Designing an antibody interface against a bacterial acylphosphatase

The target was an acylphosphatase from Bacillota, possibly one domain of it: MVRYFIKVKGKVQGVGFRKYTKKIAKRYNVVGWVRNVADGTVEAEIQGKVNGVDQVIKALNRGSSSSKVRSIEVNKMKGLKKYNSFKIIYNLKV

The starting design was an antibody Fv, heavy chain then light chain, each numbered sequentially from 1: VH: EVKLLESGPGLVAPSESLSITCTISGFSITDYYVSWIRQPPGKGLEWLGVIEDEGSTAFNSLFKSRLSITRDNSKSQVFLEMDSLQTDDTAMYYCAKGSTYRPMSYWGQGTSVTVSS VL: EIVMTQSPKFMSTSIGDRVNITCKATQNVDFKVTWYQQKPGQSPQALIFLIKNRHTGVPARFTGSGSGTDFTLTINNVKSEDLADYFCLQSDEYPLTFGSGTKLEIK

Co-folded model of the target and the binder:
């Protein structure tokens, strides 16, 4: 079990990217959250088995057909959090 | 600032052992991977092995029986030991900081090792 | 072990040109490909990780692409400081394996 914080840069807001992220996370039994950030990026925290997390990171690096992912930042976090699902966090003010 | 500095013997006689120390600052060796890489003169890069953040090791199978990688967390040092050196082990030896998704992202300057009688 | 076949081995180019360096893996390495630059007399430096993500301080004229087994480093608008050896690396499984390298010379 591992936990990662990811920042995604590019054309990633207003293109269904958070729904794409949730769909991939659920497919691979990964829990955590995803949100839009006021700077135009998307942030996510993902937690799961190594192989599942790897697949989510691969998908975020590639992006959906509606998005253009220019880069990702991938940071391993210390310890695990108590998550039971993957959630979209809406309208978080900066 | 991330810094890695290799320190080795320079000259080693054939059949003897090599010991190189990687001295590290700017990150915790318990949070990242440290890999060892060598480069024979005029040739490409050859990955030797790694010590991971939790302390487990993996080695290139070509060298596995000759290699040991250990660390001293309190001194922020990683050690490479190589046995039974031959002249074709002559190379520049590097240590490098890495992680699962960013392997060998920062490299030391390297230390030259010549195996000669 | 996974072999990374890098081409070309040597390339001579002019300032302002576009250069492509390719790596082919003997099996699918997913997205776990990194590119390194080694200038004469220096240690290797990371350029691009996870196929396309530039390392800190790497100019935008360096780009990466590919998937699965086929990967490309592209240098747009080549500059004199790009004279170096270039290496790909797969990190999908141990042992980590480098491509044999591409020497880029500037005319």
């Amino acid at each position: 079990m591992v936990r990662y914080f990811i920042k995604v840069k590019g054309k990633v807001q207003g293109v269904g990217f958070r729904k794409y992220t949730k769909k991939i996370a659920k497919r691979y039994n990964v829990v955590g959250w995803v949100r839009n950030v006021a700077d135009g990026t998307v942030e996510a925290e993902i937690q799961g088995k190594v192989n599942g997390v790897d697949q989510v990171i691969k998908a975020l690096n590639r992006g959906s057909s509606s998005s253009k992912v220019r880069s990702i930042e991938v940071n391993k976090m210390k310890g695990l959090k108590k998550y039971n699902s993957f959630k979209i966090i809406y309208n978080l003010k900066v | 600032e991330v810094k890695l500095l290799e320190s080795g013997p320079g000259l080693v006689a054939p059949s003897e052992s090599l010991s190189i120390t990687c001295t590290i600052s700017g990150f915790s060796i318990t949070d990242y991977y440290v890999s060892w890489i060598r480069q024979p003169p005029g040739k490409g890069l050859e990955w030797l092995g790694v010590i991971e953040d939790e302390g487990s090791t993996a080695f290139n199978s070509l060298f596995k029986s000759r290699l040991s990688i250990t660390r001293d967390n309190s001194k922020s040092q990683v050690f490479l030991e190589m046995d039974s050196l031959q002249t074709d082990d002559t190379a520049m030896y590097y240590c490098a900081k890495g992680s699962t998704y960013r392997p060998m992202s920062y490299w030391g300057q390297g230390t030259s090792v010549t195996v000669s009688s | 072990e996974i072999v990374m076949t890098q081409s070309p081995k040597f390339m001579s180019t002019s300032i302002g040109d576009r250069v492509n360096i390719t790596c082919k893996a003997t099996q699918n390495v997913d997205f776990k490909v990194t590119w390194y630059q080694q200038k004469p007399g220096q240690s290797p430096q990371a350029l691009i990780f996870l196929i396309k993500n530039r390392h800190t301080g790497v100019p935008a004229r360096f780009t990466g692409s590919g998937s699965g087994t086929d990967f490309t480093l592209t240098i747009n608008n080549v500059k004199s400081e790009d004279l170096a050896d270039y290496f790909c690396l797969q990190s999908d499984e141990y042992p980590l394996t480098f491509g044999s390298g591409t020497k880029l010379e500037i005319k």

Every structure and every binding outcome below was computed; none was measured.

1. With heavy-chain S99R + Y101F installed in the starting design, which served as the first reference, the antibody was predicted to prove a far inferior binder. Both residues sat in CDR-H3. S99 had made no steady contact with the target. Y101 had lain against the target's Y4, D54, I57 and V74, with a hydrogen bond to D54. In the variant, neither new side chain could be placed with confidence. The swap removed a hydroxyl and added a bulky positive charge, and either might have hurt; as the changes came together, neither could be blamed alone. The reference stayed as it was.

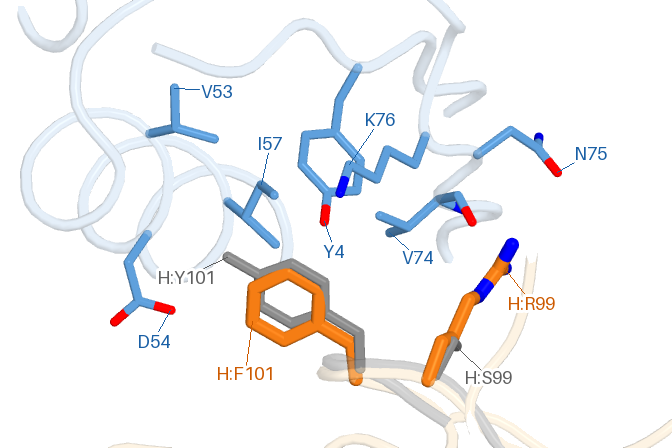
Heavy-chain Y101F and S99R laid onto the earlier design's pose, near target residues Y4, D54, I57, V74 and K76, with old side chains gray, new ones orange and the target's residues blue. In every panel, a dashed line is a polar contact in that particular model; only those that persist from model to model count as bonds in the text.

2. Following heavy-chain Y101R + light-chain F31T, the target was predicted to be bound far worse than by the reference. Heavy-chain Y101 had its contacts with Y4, D54, I57 and V74. Light-chain F31, in CDR-L1, had covered D54, I57 and K58 on the target's helix. Neither replacement settled into a trustworthy position. The likely reason was the loss of two aromatic rings from one largely greasy patch, although the pair of changes could not be separated. The reference was unchanged.

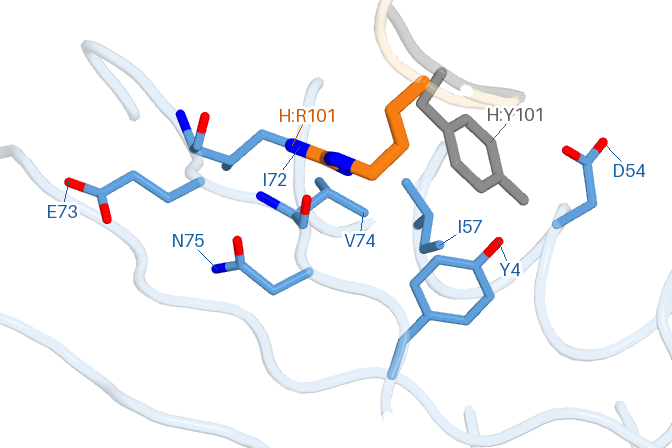
Heavy-chain Y101R laid onto the earlier design's pose, with target residues Y4, D54, I57 and V74 among those drawn.

3. Regarding the target, the heavy-chain D31Y + light-chain N53W variant was predicted to be a far worse binder than the reference. Heavy-chain D31, in CDR-H1, had formed a salt bridge with K78, in a loop of the target. Light-chain N53, in CDR-L2, had made a hydrogen bond to N61, lain against S71, and used its side chain to reach the backbone of I72. The model gave no reliable placement for either new residue. Tyrosine carries no charge to pair with a lysine, and tryptophan is much larger than asparagine, so both changes were plausible causes; the trial did not divide the blame. The reference was kept.

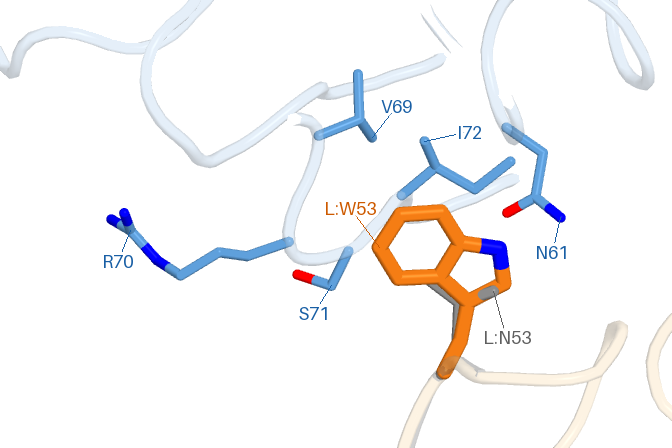
Light-chain N53W laid onto the earlier design's pose, with target residues N61, S71 and I72 among those drawn.

4. In the event of light-chain V33L, affinity for the target was predicted to stay about the same. V33 sat in CDR-L1 but made no steady contact with the target, and neither did the leucine that replaced it. One greasy side chain had been exchanged for a slightly larger one away from the interface, which probably explains the small effect. The change was not carried forward.

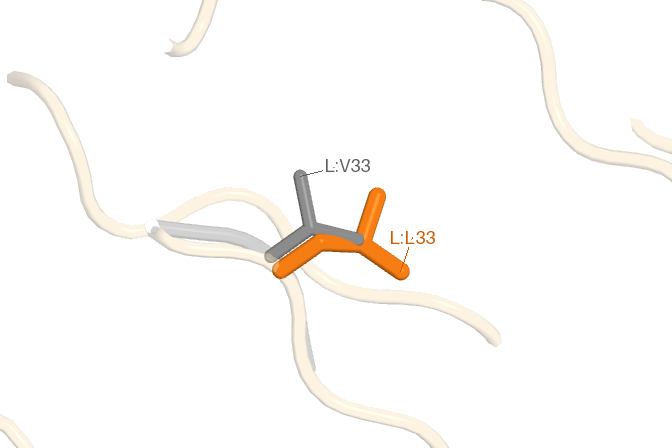
Light-chain V33L, with no target residue close enough to be drawn.

5. With heavy-chain E52K installed, the antibody was predicted to prove a better binder than the reference. Position 52 lay in CDR-H2, next to D53, whose salt bridge with the target's K76 remained. Neither the old glutamate nor the new lysine made a steady contact of its own. The one recorded difference was a loss: light-chain L50, in CDR-L2, no longer rested against I72, though its backbone hydrogen bond to N61 survived. The contacts therefore do not explain the gain. E52K was carried forward, and this variant became the new reference.

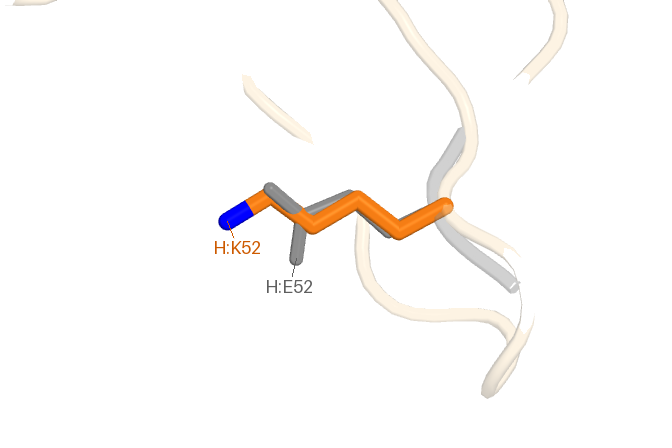
Heavy-chain E52K, with no target residue close enough to be drawn.

6. Following heavy-chain S99R, now tried alone, the target was predicted to be bound far worse than by the reference. The small serine had made no steady contact. The arginine did make one, lying against K76 on a target strand. More contact was not better contact here: both side chains are positively charged, and their repulsion probably counted against the variant. The result also showed that this change was harmful without Y101F beside it. The reference stayed in place.

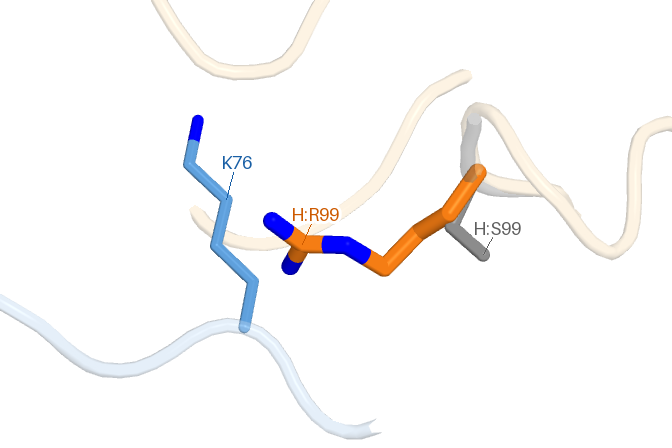
Heavy-chain S99R with target residue K76.

7. Regarding the target, the heavy-chain Y101F variant was predicted to be a far worse binder than the reference. This was a narrow test, because phenylalanine keeps the aromatic ring of tyrosine and lacks only its hydroxyl. The ring still lay against Y4, D54, I57 and V74, but the hydrogen bond to D54 was gone. Nearby, light-chain F31 lost its contact with D54, and light-chain D30 no longer sat close to that like-charged residue. The likely lesson was that shape alone did not suffice beside a charged aspartate, and that a polar group was needed too. The reference was retained.

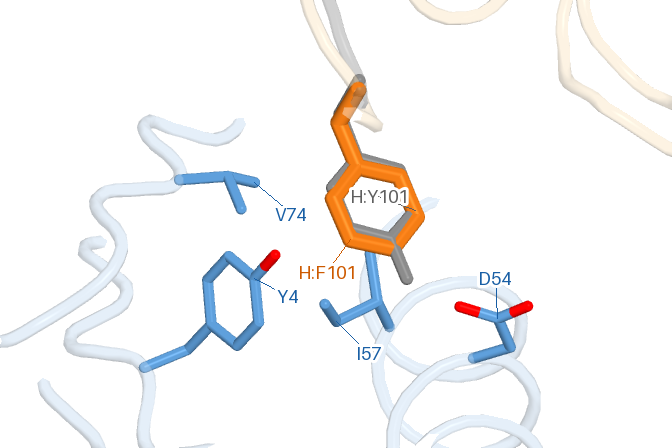
Heavy-chain Y101F with target residues Y4, D54, I57 and V74.

8. In the event of light-chain N53D, affinity for the target was predicted to fall sharply. Asparagine and aspartate are nearly the same size, but aspartate carries a negative charge where asparagine has a neutral amide. N53 had bonded to the side chain of N61 and the backbone of I72, and had lain against S71. The aspartate could not be placed with confidence. The neutral amide probably suited this polar spot in a way the charged group did not. The reference did not change.

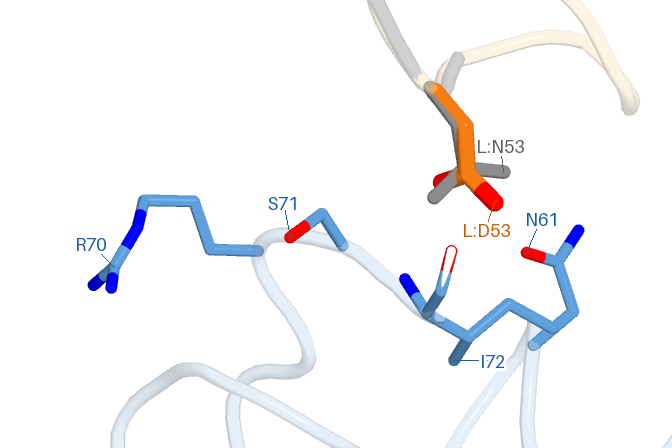
Light-chain N53D laid onto the earlier design's pose, with target residues N61, R70, S71 and I72.

9. With heavy-chain Y101R + light-chain L50I installed, the antibody was predicted to prove a far inferior binder. The whole pose moved. R101 had no steady target contact in place of tyrosine's cluster and its hydrogen bond to D54, and I50 lost the backbone hydrogen bond that L50 had made to N61. Isoleucine has the same backbone as leucine, so that second loss probably reflected the shifted pose more than the new side chain. Since the changes came together, the share owed to each stayed unknown. The reference stood.

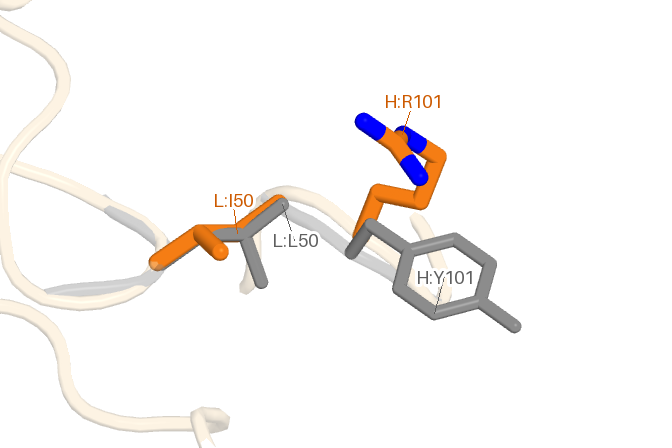
Heavy-chain Y101R and light-chain L50I, with the old binder laid onto the new pose and no target residue close enough to be drawn.

10. Following heavy-chain Y101R + light-chain F49L, the target was predicted to be bound far worse than by the reference. Light-chain F49 was a framework residue that had only grazed I72, and L49 touched nothing steadily. R101 again had no steady contact, and again the antibody took up a different pose. Losing the tyrosine's many contacts was probably the heavier blow, but the trial did not isolate it. The reference remained.

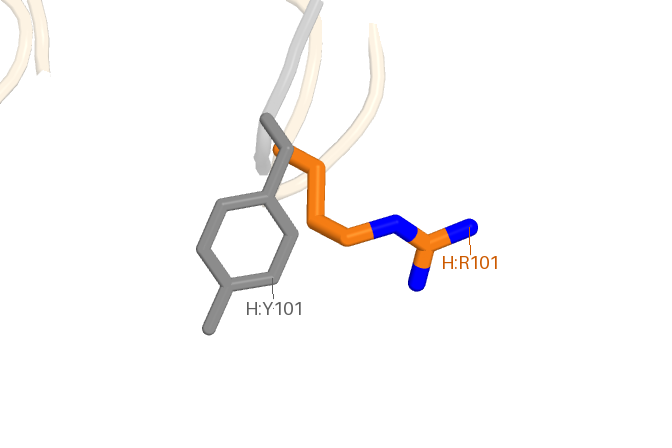
Heavy-chain Y101R, with the old binder laid onto the new pose and no target residue close enough to be drawn.

11. Regarding the target, the heavy-chain T100I variant was predicted to be about as good a binder as the reference. T100 sat in CDR-H3 just before the important Y101, yet it made only a marginal contact with Y4. The isoleucine, greasier and without a hydroxyl, made the same marginal contact. With so little at stake there, the swap probably had little to gain or lose. The change was not adopted.

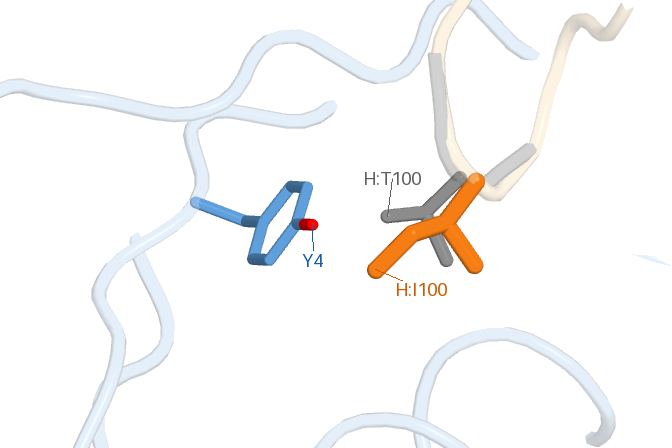
Heavy-chain T100I with target residue Y4.

12. In the event of light-chain F31G, affinity for the target was predicted to drop greatly. F31 had spread its ring over D54, I57 and K58 on the target's helix. Glycine has no side chain with which to cover them, and the model found no dependable placement for it. The loss of that aromatic surface was the likely reason. The reference was left alone.

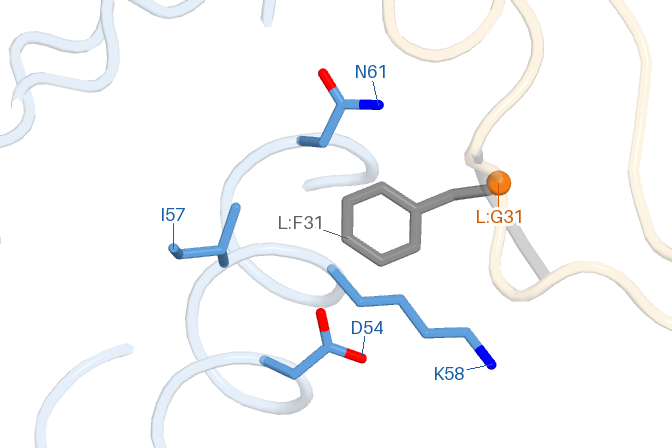
Light-chain F31G laid onto the earlier design's pose, with target residues D54, I57, K58 and N61.

13. With light-chain F31R installed, the antibody was predicted to prove a far inferior binder. Unlike glycine, arginine is long enough to reach across the helix, and its positive charge might have been expected to suit D54. It also faced K58, however, which is positive too. No confident placement emerged. Size was evidently not enough, and what arginine shared with glycine was the lack of an aromatic ring, again the probable reason. The reference was not replaced.

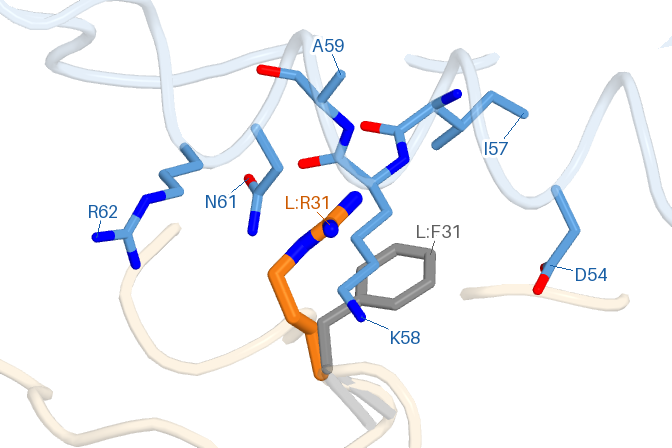
Light-chain F31R laid onto the earlier design's pose, with target residues D54, I57, K58 and N61 among those drawn.

14. Following heavy-chain R102I + light-chain L96P, the target was predicted to be bound better than by the reference. R102, in CDR-H3, had made no steady contact, whereas I102 made a faint one with V74. L96, in CDR-L3, had touched nothing steadily, and neither did P96. A greasy side chain beside a valine is a sensible match, but so faint a contact hardly accounts for the gain, and the two changes were never separated. Both were carried forward alongside E52K, giving a new reference.

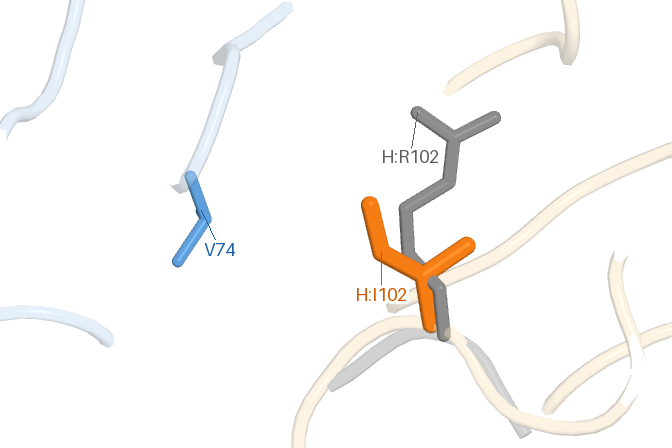
Heavy-chain R102I with target residue V74.

15. Regarding the target, the heavy-chain Y101T + light-chain L50K variant was predicted to be a far worse binder than the reference. Threonine keeps a hydroxyl but has no ring, and T101 had no steady contact. K50 lost the backbone hydrogen bond to N61, and the pose was again a different one. The missing ring was a likely cause, though the lysine may have contributed. The reference held.

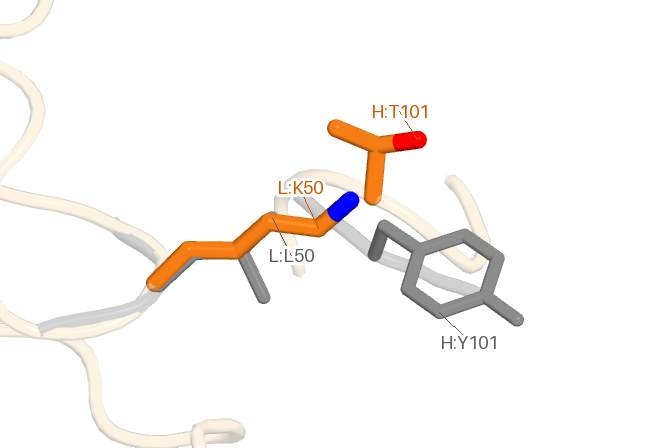
Heavy-chain Y101T and light-chain L50K, with the old binder laid onto the new pose and no target residue close enough to be drawn.

The overall best was therefore the variant from paragraph 14, carrying heavy-chain E52K + R102I and light-chain L96P, and it was predicted to bind better than the starting design: VH: EVKLLESGPGLVAPSESLSITCTISGFSITDYYVSWIRQPPGKGLEWLGVIKDEGSTAFNSLFKSRLSITRDNSKSQVFLEMDSLQTDDTAMYYCAKGSTYIPMSYWGQGTSVTVSS VL: EIVMTQSPKFMSTSIGDRVNITCKATQNVDFKVTWYQQKPGQSPQALIFLIKNRHTGVPARFTGSGSGTDFTLTINNVKSEDLADYFCLQSDEYPPTFGSGTKLEIK

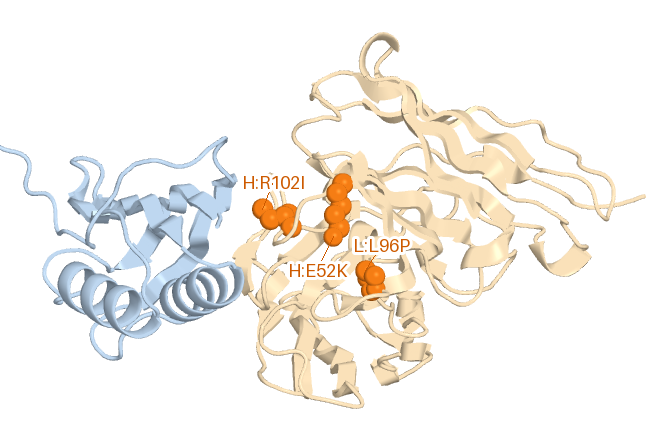
The whole final complex, with the target pale blue, the antibody pale orange, and the side chains that differ from the start shown as orange spheres.

What did this target want from a binder? The predictions favored a tyrosine at heavy-chain 101, with its ring against Y4, I57 and V74 and its hydrogen bond to D54. Phenylalanine alone failed there, and arginine and threonine failed in combinations. They also favored an aromatic residue at light-chain 31, over D54, I57 and K58: glycine and arginine each failed alone, and threonine failed in a pair. At light-chain 53 they favored a neutral amide, able to bond with N61 and the backbone of I72. Aspartate failed alone, and tryptophan failed beside another change.

Around this core, charges were matched. Heavy-chain D31 and D53 paired with K78 and K76, light-chain D30 with K58, and light-chain K32 with D54, while light-chain K52 bonded to N61 and the backbone of V69. Keeping these looks prudent, but only D31 was ever changed, and never alone. Light-chain L50 is equally unsettled, since it changed only alongside Y101.

The predictions warned against arginine at heavy-chain 99, near K76. They were indifferent to the conservative swaps at light-chain 33 and heavy-chain 100. The gains came from positions with little or no direct contact, so they are worth copying but not yet explained.